The starting design is a 94-residue minibinder that lays its third and fourth helices against the protein component of ribonuclease P from Actinomycetaceae. Nothing here comes from binding measurements: every structure and outcome is predicted.

Target sequence: MLSSDHRMRRSEDFAAAFSGVRGNSRRLQVAIGENHAADEITGPHPVRVGFAVSKKVGNSVVRHRLTRQLRHIVREKLGELNDGECVVVRAFPAANGSTYAQLTADFDRALHRARKQQTGQRTRRN

Starting binder: HIDYEEYIKLFERMLKYFASSPDVDWEDPEAKKAYENIKRRLKNLKKSPLSRKALRKLLADAWFAAFQYAGLEGDTEEERELISLMARLWRKLS

Computed backbone of the complex, before any changes:
Amino acid sequence: MLSSDHRMRRSEDFAAAFSGVRGNSRRLQVAIGENHAADEITGPHPVRVGFAVSKKVGNSVVRHRLTRQLRHIVREKLGELNDGECVVVRAFPAANGSTYAQLTADFDRALHRARKQQTGQRTRRN
Amino acid sequence: HIDYEEYIKLFERMLKYFASSPDVDWEDPEAKKAYENIKRRLKNLKKSPLSRKALRKLLADAWFAAFQYAGLEGDTEEERELISLMARLWRKLS
Repeated sequence: MLSSDHRMRRSEDFAAAFSGVRGNSRRLQVAIGENHAADEITGPHPVRVGFAVSKKVGNSVVRHRLTRQLRHIVREKLGELNDGECVVVRAFPAANGSTYAQLTADFDRALHRARKQQTGQRTRRN
Repeated sequence: HIDYEEYIKLFERMLKYFASSPDVDWEDPEAKKAYENIKRRLKNLKKSPLSRKALRKLLADAWFAAFQYAGLEGDTEEERELISLMARLWRKLS
């Protein structure tokens, strides 16, 4: 299970993620931002992960099941996420009825694409 | 120094989008509650400035509510333009 230290709870964390970089796949978007300013004194917080499964995807039963599947995928891939990040995994309607393997591949693709955008931004600033 | 007028205009646009969205189920008490909460907080903002932190929270709450209940996901050019504006104004409060 995704531990409480990694759970996204605040709308501000969602906004931070949605205002940052993102990568798309057919079924998923991965959005990545930071909620801490460059002036933080202590080290970064543990990565916080949220799930955005809107009513467009399906009814509540479908949305809860999909969120649970995505939570399992992210738990297995926490090592690919960085402390100090706010990460939102957004499901598109195509995610409804998809297999775990399809969702996993789409997460990897979306994360990779988000990272390419992030790396480009960091290189430009440095 | 915060330009509150640009945030007020953004919130008015977000509420108009929410109110006119065919995705909103007005019989869902949580959707109605979310809309009325943001509307009330906007009325209060028009009377008295919020702190940077409170304004940031209001923007985040309005953004999430529009996404969750009104289907603001960037499917149309109008939605993408609104999301882009929200992201720019969010970053100004960071």

On the binder's third helix, K57, A60, D61, W63 and F64 follow the target's helical stretch from S11 to S19, while R56 reaches target N35 and F67 rests on target A52. The fourth helix adds A87, W90 and R91 around target S19. In the loop between these helices, binder E73 and D75 form salt bridges with target R90 and K56, respectively.

Round 1 pairs A60N with R91T and comes out far behind the start in the prediction. Binder A60 originally sits against target S11 and E12, and binder R91 hydrogen-bonds to the backbone of target S19. The variant cannot be placed reliably, and neither edit can be blamed alone.

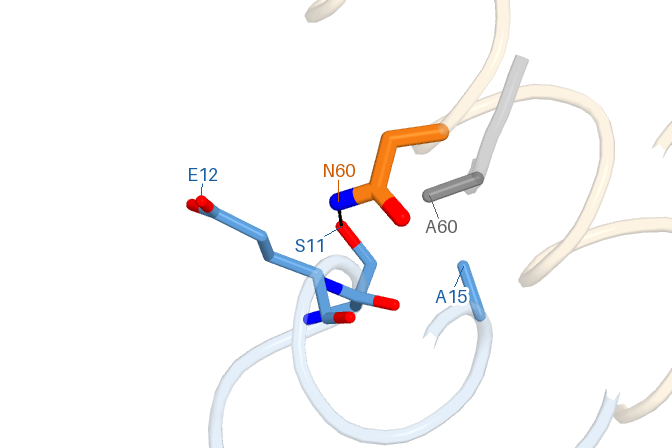
Binder edit A60N beside target S11, E12 and A15, with the old side chain gray, the new one orange and target residues blue. In every panel, a dashed line is a polar contact in that particular model; the text goes by what most predictions agree on, which may be fewer bonds.

Round 2, K57H with W90L, is predicted to impair binding severely. Binder K57 normally hydrogen-bonds to target S11, while binder W90 covers target E12, A15, A16 and S19. Both replacements are smaller and may fall short of these partners, but no dependable pose shows this.

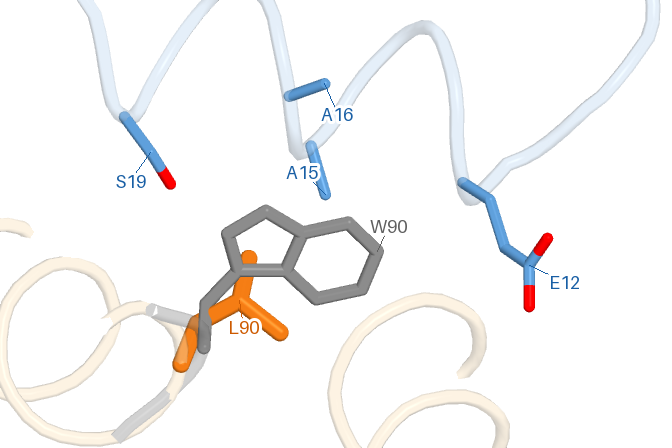
Binder edit W90L with target E12, A15, A16 and S19.

With W63F and A87Q, round 3 is expected to give a weaker binder. The smaller ring at binder position 63 keeps target F18 but exchanges A15 and S19 for F14. Binder Q87 adds a hydrogen bond to the backbone of target F18. The lost packing may outweigh that gain, though the edits are not separated.

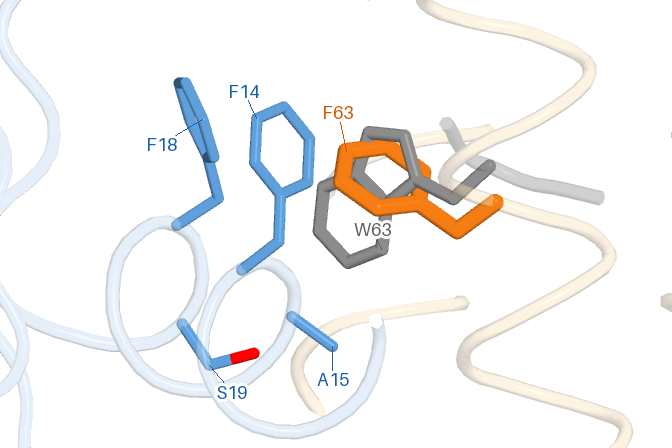
Binder edit W63F among target F14, A15, F18 and S19.

Round 4 tries A60Y alone, which falls far behind in the prediction. The alanine lies against target S11 and E12, where a tyrosine ring probably has no room, and the variant finds no convincing placement.

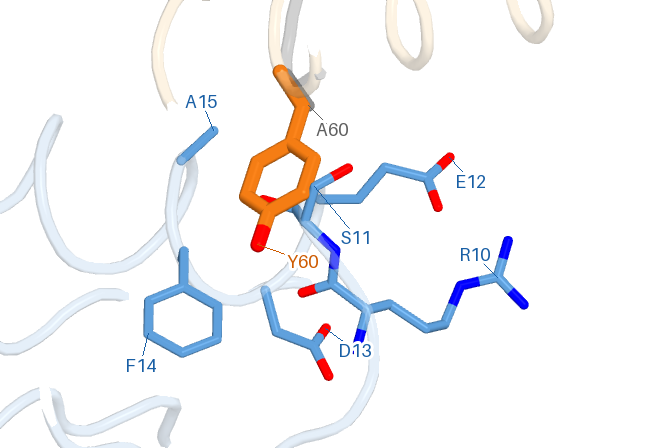
Binder edit A60Y, laid onto the earlier design's pose, with target residues R10 through A15.

In round 5, E73K and A87K are expected to make a much weaker binder. Binder E73 hydrogen-bonds to target S54 and pairs with target R90, whereas K73 only grazes that arginine. Binder K87 still touches target S19 but lies near target R22, and the pose shifts. Both edits bring positive charge toward arginines, so repulsion is a plausible cause.

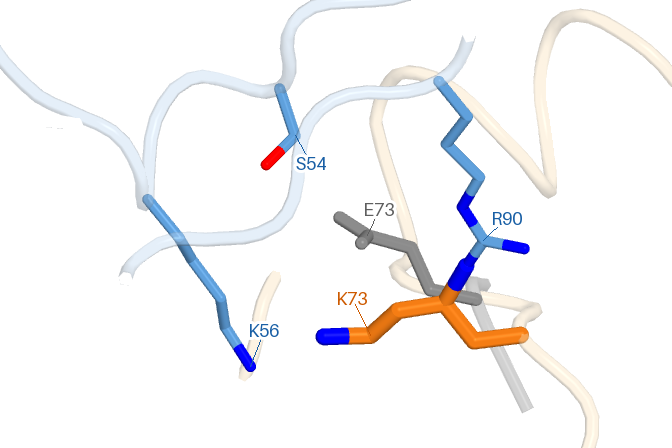
Binder edit E73K with target S54, K56 and R90.

W90V, in round 6, is predicted to impair binding greatly. The tryptophan spreads along the target helix and hydrogen-bonds to its S19; with valine, the pose is uncertain. A short, branched side chain probably cannot cover this surface.

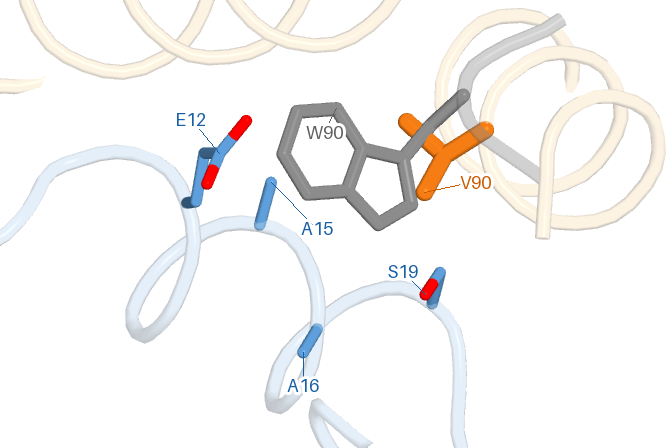
Binder edit W90V facing target E12, A15, A16 and S19.

Round 7 makes A60V and comes out far behind in the prediction, again without a trustworthy pose. Even modest extra bulk seems too much against target S11 and E12, suggesting that alanine lets the helices approach closely.

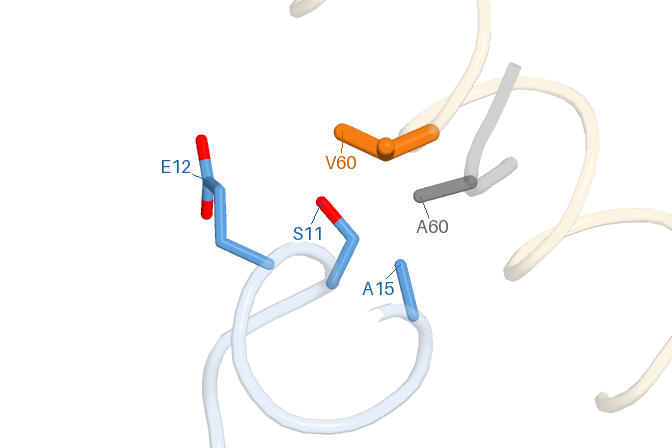
Binder edit A60V next to target S11, E12 and A15.

Round 8 combines A60Q and Q68D, and a much weaker binder is expected. Binder Q68, on the third helix, only brushes target K55 beforehand, and the new contacts cannot be assigned. Crowding at binder position 60 would fit the earlier rounds, although Q68D may contribute.

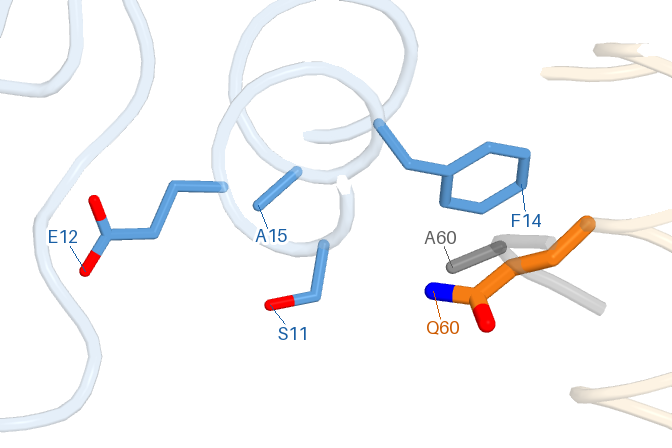
Binder edit A60Q with target S11, E12, F14 and A15.

Round 9 tries W90F, which is predicted to improve binding over the start. Phenylalanine keeps the packing against target E12, A15 and A16 but gives up S19, hydrogen bond included. Elsewhere, binder R56 gains a salt bridge with target E12. A flat aromatic face seems to matter more here than the hydrogen bond. This variant becomes the running best.

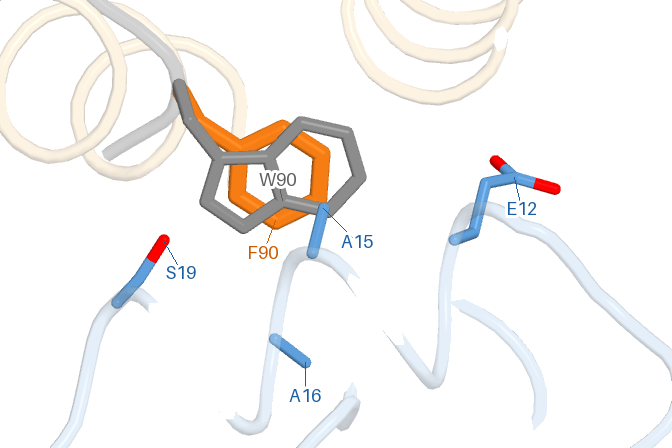
Binder edit W90F with target E12, A15, A16 and S19.

Round 10 adds the loop edits D23Y and E73D and comes out ahead in the prediction. Binder Y23 replaces a salt bridge to target K56 with packing and makes a backbone hydrogen bond to target K55. Binder D73 retains target S54 and R90 while gaining a salt bridge to target K56, which binder E79 now pairs with too. The acids may be better arranged around that lysine, but the credit cannot be divided. Both edits are carried forward with W90F.

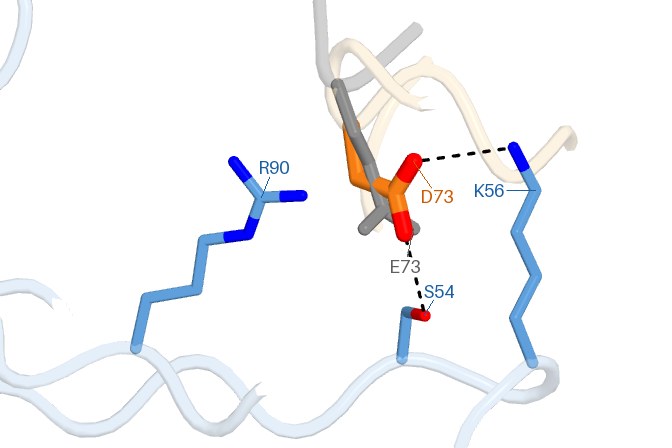
Binder edit E73D beside target S54, K56 and R90.

In round 11, E79M is expected to be a weaker binder than the running best. This fourth-helix glutamate pairs with target K56, whereas neutral methionine makes no lasting contact. Binder D28 gains a salt bridge to target K55, but binder Y23, R56 and D73 lose polar links to target K55, E12 and S54, respectively. The glutamate may help steady the wider interface.

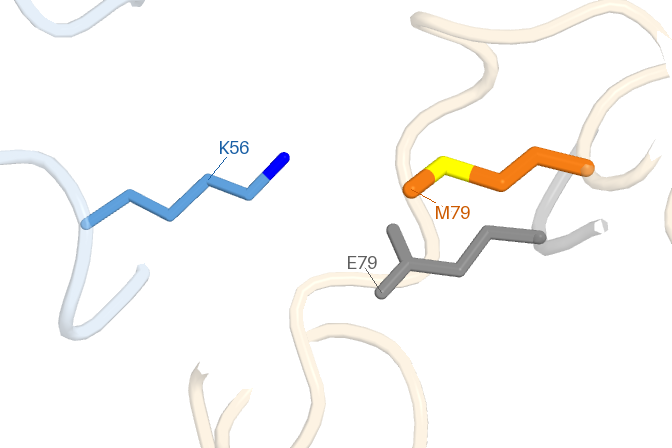
Binder edit E79M and target K56.

F64Y, in round 12, leaves predicted binding about the same. Either ring lies against target F14, and the added hydroxyl finds no evident partner. The running best keeps F64.

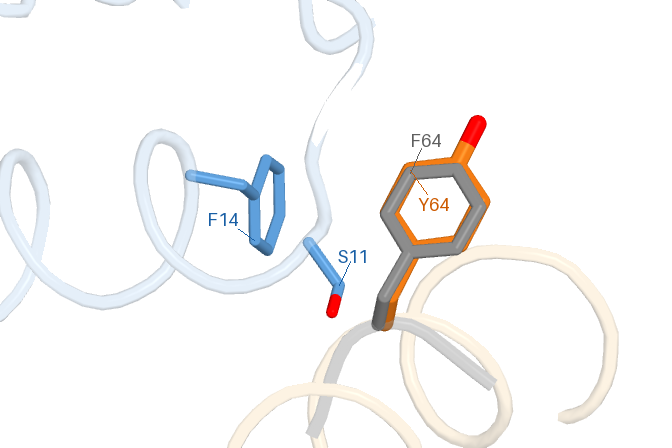
Binder edit F64Y near target S11 and F14.

Round 13, E79D, comes out behind in the prediction. Both acids form a salt bridge with target K56, so the contacts do not explain the difference. Glutamate's longer reach may allow better geometry.

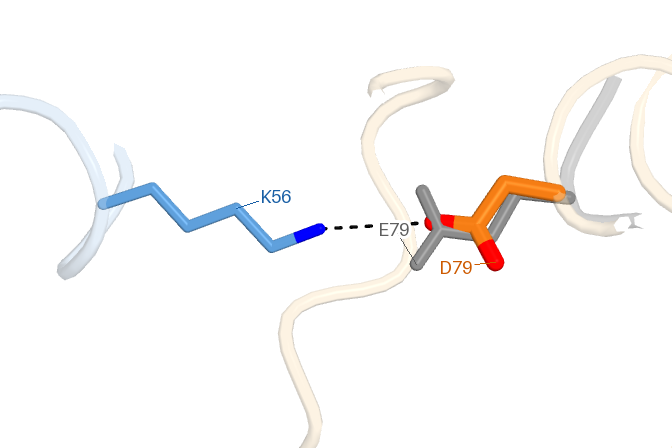
Binder edit E79D with target K56.

Round 14 makes F67Y, which is predicted to impair binding. The ring still lies against target F14, A52 and S54, and tyrosine adds a hydrogen bond to the backbone of that alanine. These contacts offer no clear reason for the setback, although drawing a hydroxyl out of water can cost more than its new bond returns.

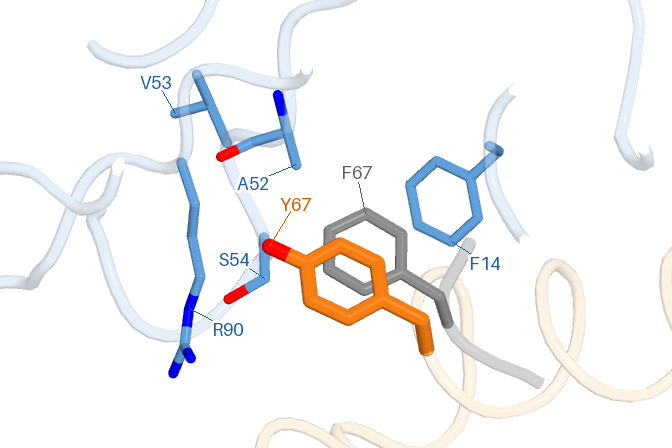
Binder edit F67Y among target F14, A52, V53, S54 and R90.

With F67D, round 15 is expected to yield a stronger binder. Aspartate trades the ring's packing against target F14, A52 and S54 for a salt bridge with target R90. Binder Y23 and D73 lose their backbone hydrogen bonds to target K55 and R90, respectively, so the new charge pair appears to be worth more than the contacts surrendered. F67D joins the running best.

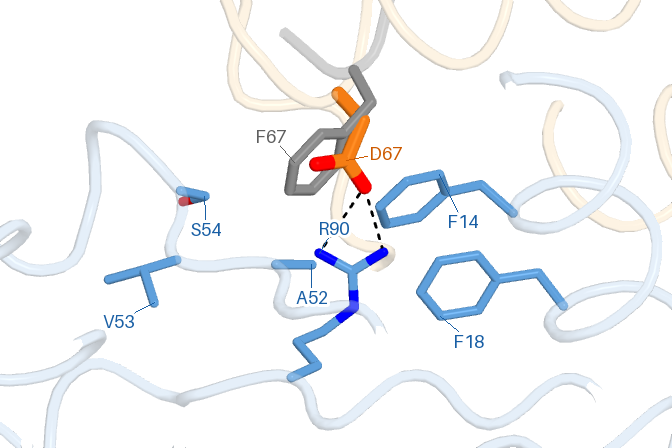
Binder edit F67D among target F14, F18, A52, V53, S54 and R90.

Round 16 tries F90L and lands far behind in the prediction. Binder F90 rests on target A15 and A16, while leucine reaches only A15; binder W63 picks up contact with target S19. Together with the earlier valine edit, this suggests that the position needs a ring's breadth as well as hydrophobicity.

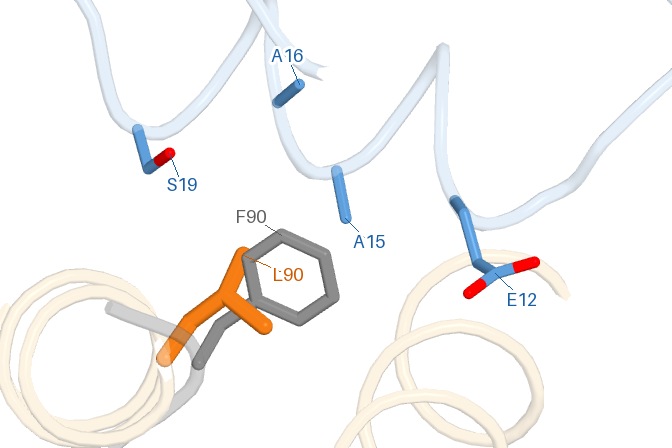
Binder edit F90L facing target E12, A15, A16 and S19.

The overall best is the round 15 design, which carries D23Y, F67D, E73D and W90F. It is expected to be a much stronger binder than the start, and its interface is modelled with confidence.

Final binder: HIDYEEYIKLFERMLKYFASSPYVDWEDPEAKKAYENIKRRLKNLKKSPLSRKALRKLLADAWFAADQYAGLDGDTEEERELISLMARLFRKLS

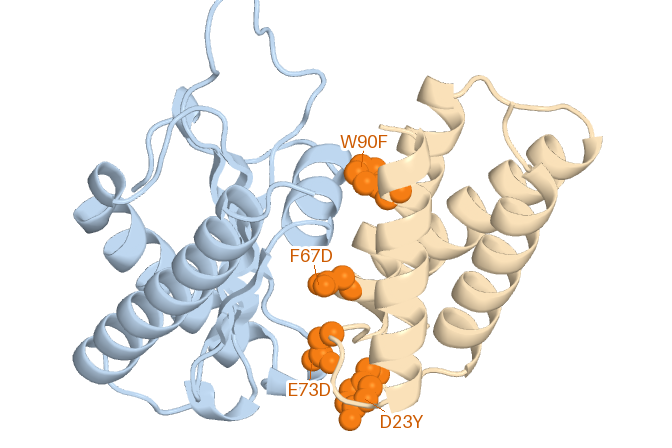
The whole final complex, with the target pale blue, the binder pale orange and the side chains changed from the start shown as orange spheres.

Against the target helix from S11 to S19, the predictions favor a close fit, with a small alanine at binder position 60 and aromatic rings nearby. Phenylalanine is preferred at binder position 90, phenylalanine and tyrosine serve about equally at 64, and tryptophan stays at 63, where it is changed only alongside another edit. Binder R56, D61 and R91 supply polar contacts along this stretch, though none is tested alone.

Around target K56 and R90, the predictions favor negative charge: aspartate at binder position 67, glutamate at 79, and aspartate at 73 in combination with tyrosine at 23, with binder D75 also pairing with the lysine. They disfavor larger side chains at binder position 60, leucine or valine at 90, tyrosine at 67, a shorter or neutral side chain at 79, and lysines introduced together at 73 and 87.